Client: The target is an MmcQ-like protein from Bacillota, with this sequence: MLELRQYCLDKKGAAEDFPFGEDIHVMKVGGKMFALLATGENGLQISLKCEPDLAETLRFQYQAIKPGYHLNKRHWNTVEVDGTVPEQELLSQIDLSYHLVFKGLPKAKQQLIHS

The starting binder is: SDKEEIELYKILLEAIRDLAGGKIDDAKKKLKQAEKLAKKYGLDDIFEEVSASINMLAGRKDKELIEKYEKELEEIYDKLKKSQ

Predicted complex (target, then binder):
């Protein structure tokens, strides 16, 4: 069974926080969110940062990928984990989100995390 | 600049205070004002992070979490003002 929570936490410098309650898992690197895991009306959901053009392409390609709930819809998608998005694609989107957030951190913080 | 960040955080703090007082429409209006200001000053990253948190908290309606975030924003605002 794929454990998306654990995949996120295995990223270097990843930490879990609950700023919106125990049922919403916020995954952070350098204090910045790169993934939000929650259970919605249609099951498990994961919200991930993405480049705007790719985010729009993914929404067109996959019905289960929606503009980020409560988030900047240019840079965030919410993926409904319903089996229609292949596992490799979902893990790739997590990797991308982590990378984008990490690269936005101050250089000193990047060095501390990956030193 | 610190002056620009202070102006942005002031509006965002007012928005979370409106939410804490149950004034959801007032909070939304202030978030729209904050968005325009953030774009003008090149502070979109601050706006995106704080507005996402306020929107998430609005959906939760947990007064304790709202007040905790209000305090966090207030501390940031106060520190920025003192560094002038």
């Amino acid at each position: 069974m794929l454990e998306l929570r654990q995949y996120c936490l295995d990223k270097k410098g990843a930490a879990e926080d609950f700023p919106f309650g125990e049922d919403i898992h916020v995954m952070k690197v350098g204090g910045k969110m790169f993934a939000l895991l929650a259970t919605g009306e249609n099951g498990l959901q994961i919200s991930l940062k993405c480049e705007p053009d790719l985010a729009e392409t993914l929404r067109f390609q996959y019905q289960a990928i929606k503009p980020g709930y409560h988030l900047n819809k240019r840079h965030w998608n919410t993926v409904e984990v319903d089996g229609t998005v292949p596992e490799q694609e979902l893990l790739s989107q997590i990797d991308l989100s982590y990378h984008l957030v990490f690269k936005g951190l101050p250089k000193a913080k990047q060095q501390l995390i990956h030193s | 600049s610190d002056k620009e960040e202070i102006e942005l955080y002031k509006i965002l703090l007012e928005a979370i205070r409106d939410l804490a007082g149950g004034k959801i429409d007032d909070a939304k209006k202030k978030l729209k004002q904050a968005e325009k200001l953030a774009k003008k000053y090149g502070l979109d990253d601050i706006f995106e992070e704080v507005s996402a948190s306020i929107n998430m908290l609005a959906g939760r309606k947990d007064k304790e979490l709202i007040e905790k975030y209000e305090k966090e924003l207030e501390e940031i605002y106060d520190k920025l003002k003192k560094s002038q």

Consultant: Every structure and outcome here is computed, so effects on binding are presumably reasonable guesses rather than measurements.

Client: The first round tries E48T+L57S on the binder. What happens?

Consultant: It ranks far lower than the start, which remains the template, meaning the best design so far. Binder Glu48 originally hydrogen-bonds to target Asn72, and binder Leu57 rests against target Phe20. Shorter side chains may lose both contacts, but the variant has no reliable placement to confirm that.

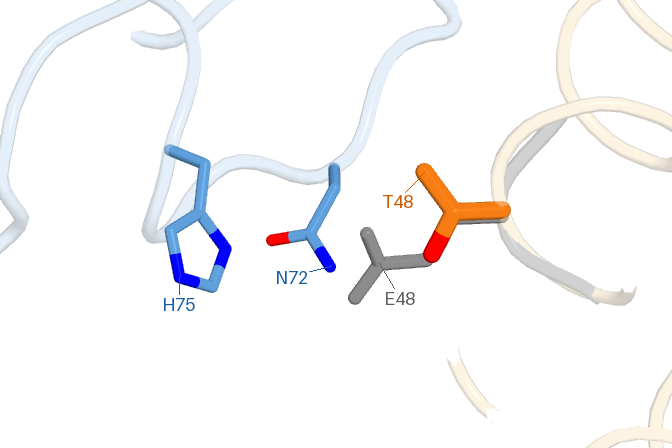
E48T overlaid on the earlier pose near target Asn72 and His75, with the old side chain gray, the new one orange and target residues blue. Dashes in these pictures mark polar contacts in a single prediction; some don't hold up in repeat predictions, and the text doesn't count them.

Client: What about M56E+R60S?

Consultant: The modelled interaction gets much weaker. In the template, Met56 lies against target Phe20, Ile24, Leu36 and His70, while binder Arg60 forms a salt bridge with target Asp23 and a hydrogen bond to the Phe20 backbone. The new pose is uncertain, but putting a charge in a greasy patch and removing the arginine could both be costly.

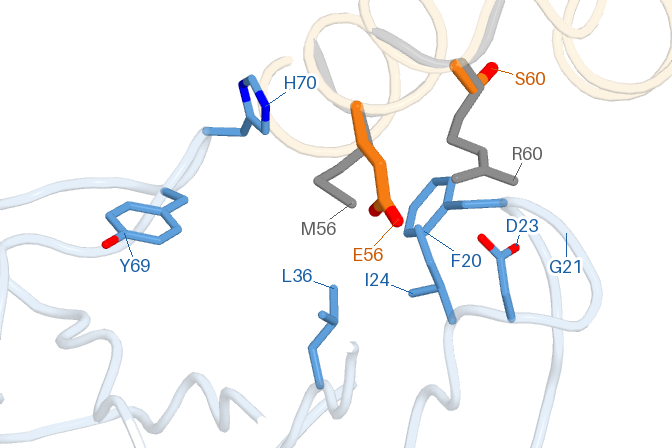
M56E+R60S overlaid on the earlier pose, with target Phe20, Asp23, Ile24, Leu36 and His70.

Client: And E49D+L57Y?

Consultant: That ranks far lower, with no dependable pose. Binder Glu49 pairs with target Lys32, and aspartate may be too short to do so. Tyrosine may also crowd the spot where binder Leu57 meets target Phe20.

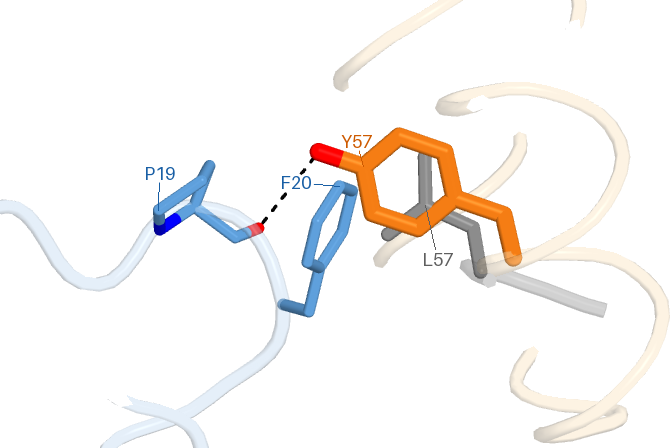
L57Y beside target Pro19 and Phe20.

Client: How does M56I+L65Y fare?

Consultant: It ranks higher and becomes the template. Binder Ile56 keeps target Phe20 and His70, though it gives up Ile24 and Leu36. On the binder's fourth helix, Leu65 reaches only target Phe20, whereas Tyr65 covers Pro19, Phe20 and Gly21. Binder Arg60 also settles against that phenylalanine. The broad tyrosine ring plausibly suits this loop, though neither replacement is tested alone.

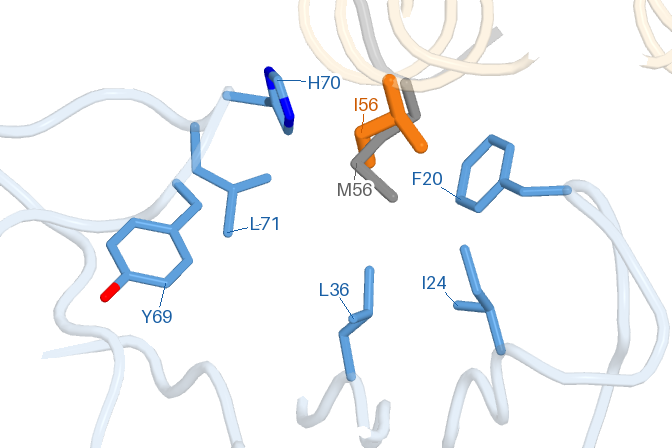
M56I among target Phe20, Ile24, Leu36 and His70.

Client: What does A52Q+I56V do?

Consultant: The modelled interaction gets weaker. Binder Ala52 only grazes target His70 and Leu71, while glutamine leans on Leu71 and hydrogen-bonds to target Trp76. However, the binder's smaller Val56 loses target His70. That lost packing may outweigh the new bond, or glutamine may fit awkwardly.

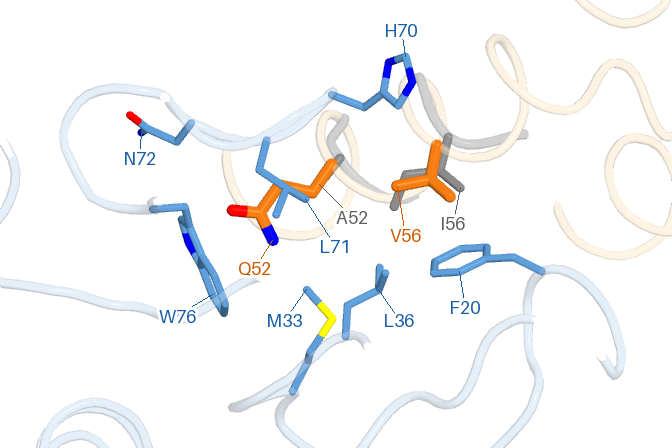
A52Q+I56V with target Phe20, His70, Leu71 and Trp76.

Client: And a round with A52N+K68R?

Consultant: This ranks higher, and both replacements enter the template. Binder Asn52 goes beyond alanine's light touch, resting on target Leu71 and hydrogen-bonding to the Asn72 backbone. Nearby, binder Glu48 gains a salt bridge to target Lys49, and binder Ile56 reaches target Leu71. Neither lysine nor arginine at binder position 68 makes a lasting contact, so the asparagine is the likelier contributor.

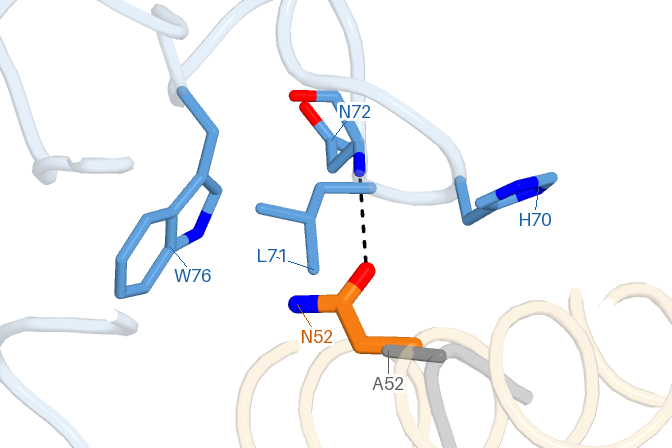
A52N near target His70, Leu71, Asn72 and Trp76.

Client: What comes of E48F+N55Y?

Consultant: A much weaker modelled interaction. Binder Phe48 still touches target Asn72, but it cannot reproduce glutamate's salt bridge to target Lys49 or its hydrogen bond to Trp76. Binder Asn55 sits against target His70, whereas tyrosine merely brushes Leu71. The added bulk seems a poor trade for those contacts.

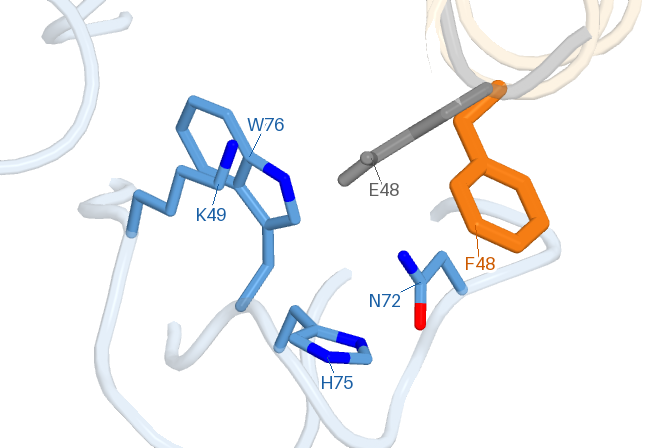
E48F facing target Lys49, Asn72, His75 and Trp76.

Client: How about N55H+R60Y?

Consultant: It ranks far lower. Binder His55 preserves the contact with target His70. Binder Tyr60 keeps only target Ile24, losing the Asp23 salt bridge and both the packing and the backbone bond at Phe20. That points toward the missing arginine, without isolating it.

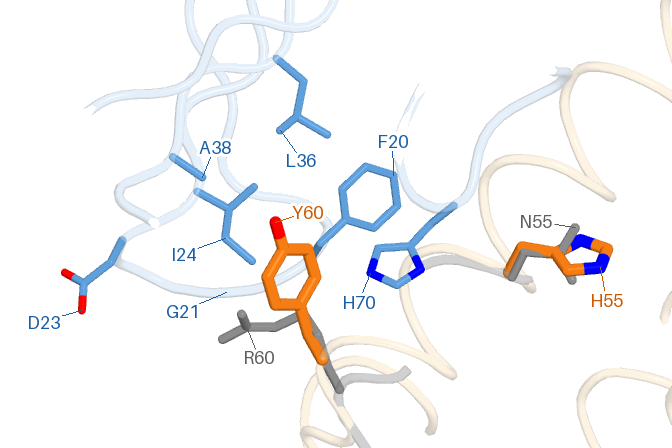
N55H+R60Y with target Phe20, Asp23, Ile24 and His70.

Client: Where does E48D+S53V land?

Consultant: Far lower than the template, and the binder shifts on the target. Binder Val53 touches target Ile24 as well as serine's partner, Phe20. Binder Asp48 loses glutamate's bonds to target Lys49 and Trp76, and only skims Met33 and Trp76. Since the charge is unchanged, side-chain reach may matter here.

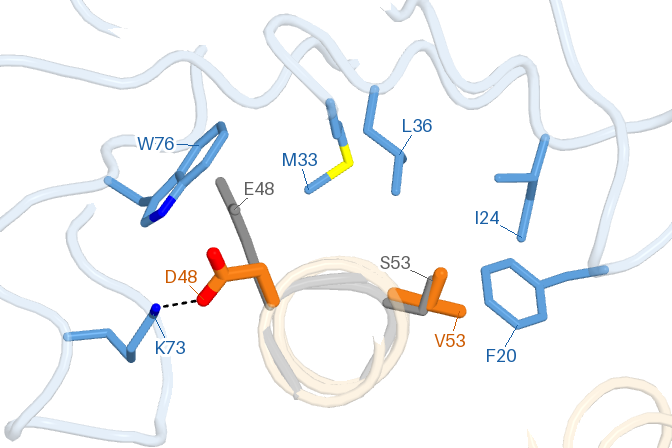
E48D+S53V, with the old binder overlaid on the new pose near target Phe20, Ile24, Met33 and Trp76.

Client: And E48L+N55L?

Consultant: The modelled interaction weakens greatly, and no trustworthy pose emerges. Leucine cannot supply the polar bonds from binder Glu48 to target Lys49 and Trp76, which is a plausible cause. Replacing binder Asn55 beside target His70 may contribute.

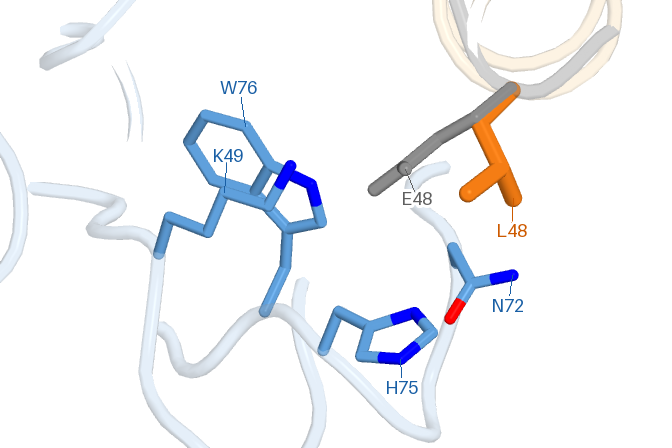
E48L overlaid on the earlier pose near target Lys49, Asn72, His75 and Trp76.

Client: What happens with E4D+G59A?

Consultant: The modelled interaction gets stronger, making this the template. Binder Gly59 hardly reaches target His70, while alanine's methyl group rests against it. Alanine also generally favors a helix more than glycine does. Elsewhere, binder Glu48 gains contact with target His75. Binder position 4 has no stable target contact with either residue, so Ala59 is the more probable explanation.

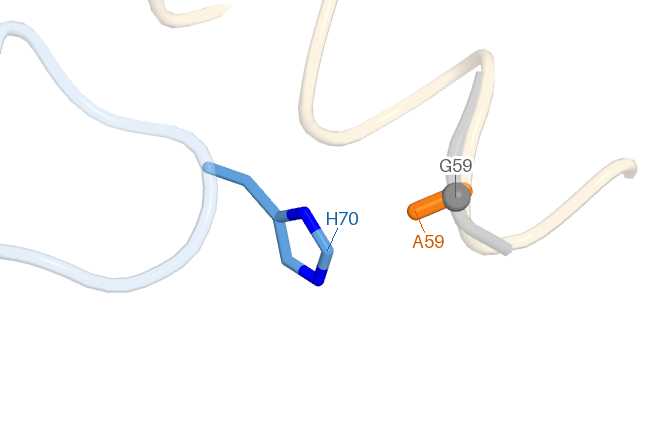
G59A next to target His70.

Client: How does N52Y+I56H compare?

Consultant: It ranks far lower. The template's Asn52 and Ile56 both meet target Leu71, with the former bonding to the target's Asn72 backbone and the latter touching Phe20. A bulky tyrosine and a more polar histidine may disrupt that fit, though the pose is too uncertain to tell.

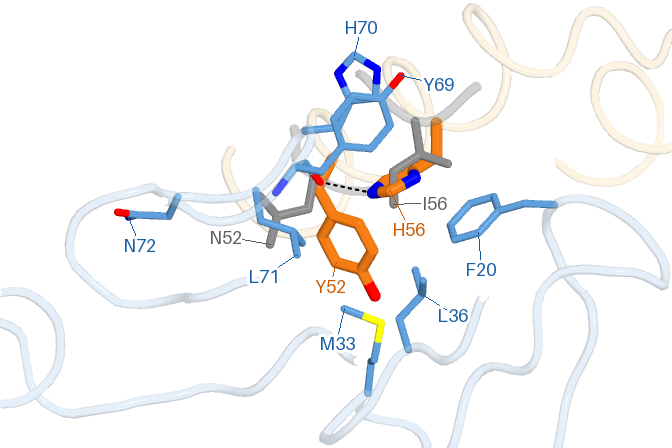
N52Y+I56H near target Phe20, Leu71 and Asn72.

Client: What about E14Q+E75D?

Consultant: The ranking is essentially unchanged, and the template stays. Neither binder position engages the target steadily before or after, which fits the lack of effect.

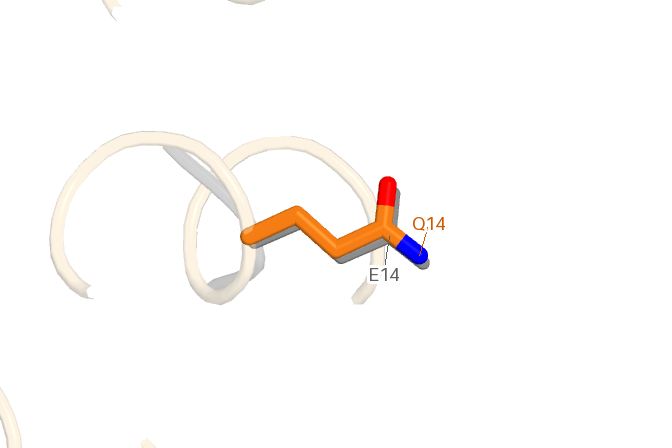
E14Q, with no target residue close enough to show.

Client: And S53V+E67L?

Consultant: It ranks about level and is not carried forward. Binder Val53 keeps target Phe20 and adds Met33, while binder position 67 still has no steady partner. Binder Glu49 trades its salt bridge to target Lys32 for packing and a backbone bond at Met33. Target His70 gains binder Ile56 but loses binder Asn55. These changes may cancel out. Valine's tolerance here also suggests that E48D was the main problem in E48D+S53V.

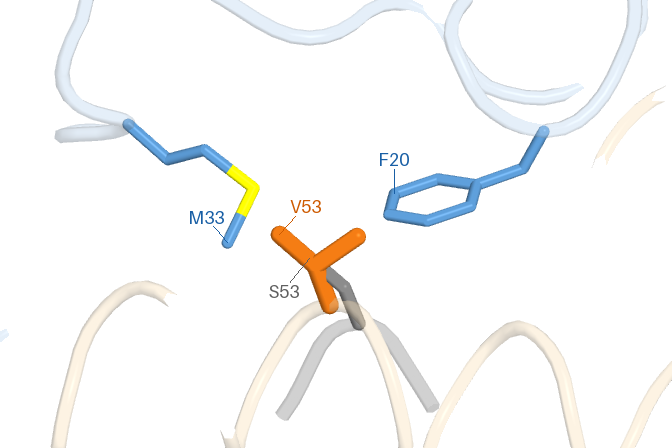
S53V beside target Phe20 and Met33.

Client: What does E48N+I56V give?

Consultant: A weaker modelled interaction. Binder Asn48 hydrogen-bonds to target Asn72 but lacks glutamate's links to Lys49, His75 and Trp76. Binder Val56 keeps target Phe20 and loses Leu71. Both rounds containing I56V lose packing and rank lower, although each includes another replacement.

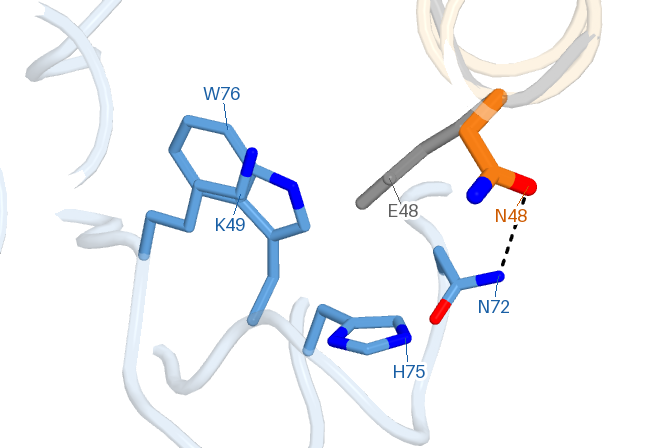
E48N with target Lys49, Asn72, His75 and Trp76.

Client: How does S53L+R60M turn out?

Consultant: It ranks much lower. Both new side chains touch target Phe20, but methionine loses arginine's backbone bond there, along with target Asp23 and Ile24. Binder Asn55 also parts from target His70. Greasy contact alone seems unable to replace what arginine provides.

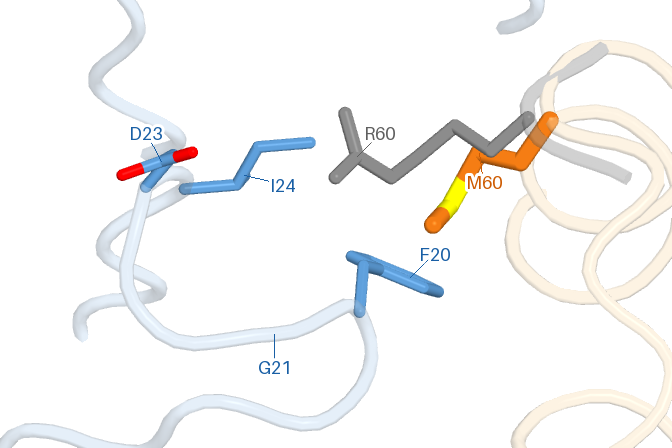
R60M near target Phe20, Gly21, Asp23 and Ile24.

Client: And E49Y+Y65V?

Consultant: The modelled interaction becomes far weaker. Binder Tyr49 exchanges the salt bridge with target Lys32 for a hydrogen bond to Lys28. Binder Val65 holds target Phe20 but no longer covers Pro19 or Gly21, and binder Glu48 loses its packing against target Asn72 and His75. The cost may be spread across these sites.

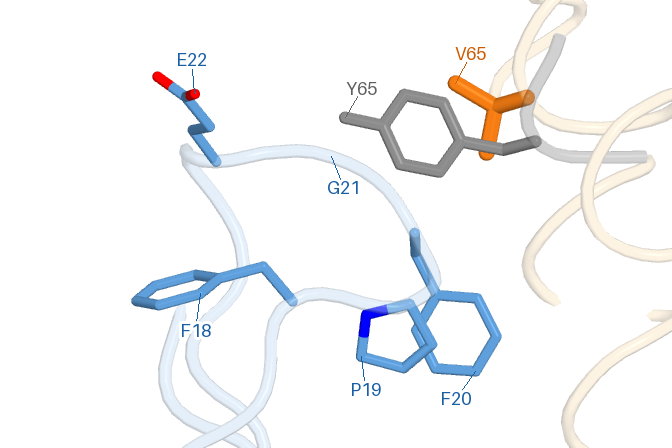
Y65V by the target loop from Phe18 to Glu22.

Client: What about E49R+R60E?

Consultant: That ranks far lower, with no reliable placement. Both replacements reverse a charge. In the template's pose, binder Arg49 would face target Lys32 and binder Glu60 would face target Asp23, presumably turning attraction into repulsion.

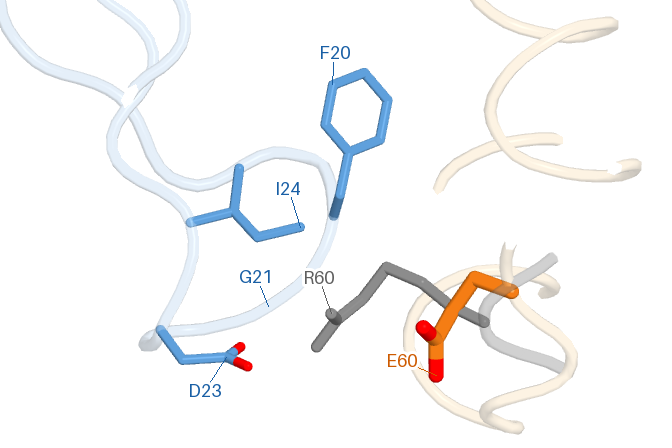
R60E overlaid on the earlier pose near target Phe20, Asp23 and Ile24.

Client: And E49F+N55D?

Consultant: The modelled interaction gets much weaker. Binder Phe49 still lies against target Lys32 but cannot form glutamate's salt bridge. Binder Asp55 keeps target His70 while adding a charge. Because S53V+E67L loses the same bridge without an evident penalty, the contacts do not fully explain this drop.

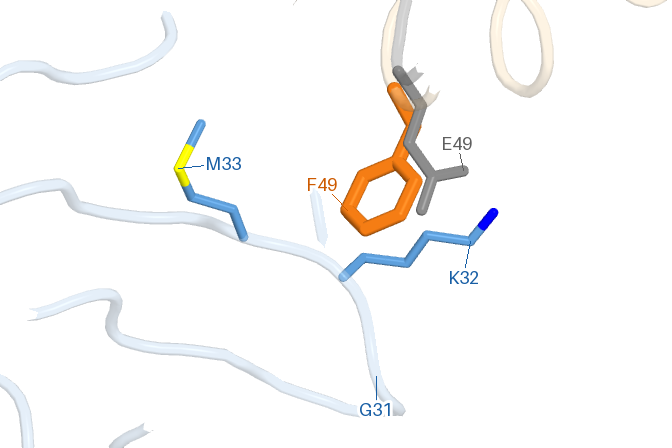
E49F beside target Gly31, Lys32 and Met33.

Client: Which design comes out best overall?

Consultant: The template carrying E4D+A52N+M56I+G59A+L65Y+K68R. It ranks far higher than the start, and its interface is confidently predicted. Its sequence is: SDKDEIELYKILLEAIRDLAGGKIDDAKKKLKQAEKLAKKYGLDDIFEEVSNSINILAARKDKEYIERYEKELEEIYDKLKKSQ

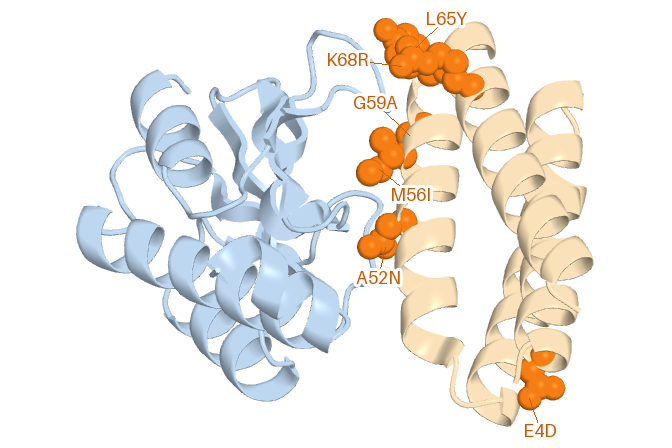
The final complex, with the target pale blue, the binder pale orange and side chains that differ from the start as orange spheres.

Client: What does this target want from a binder?

Consultant: The predictions favor a third helix that combines close packing with well-placed charges. Binder Glu48 reaches target Lys49, His75 and Trp76, and binder Arg60 engages target Asp23 and the Phe20 backbone. Binder Glu49 complements target Lys32. Every round replacing one of these charged binder residues ranks lower, though always with a second replacement present.

Around target Phe20, the favored binder has hydrophobic Ile56 and Leu57, a small residue such as serine or valine at 53, and the broad ring of Tyr65 from the fourth helix. Along the target loop from His70 to Asn72, it has compact side chains: Asn52 for a backbone hydrogen bond, and Asn55 and Ala59 for packing.

The predictions argue against shortening, neutralizing or reversing those key charges, putting bulky rings at binder positions 52 or 55, making 56 polar or smaller, and shrinking 65.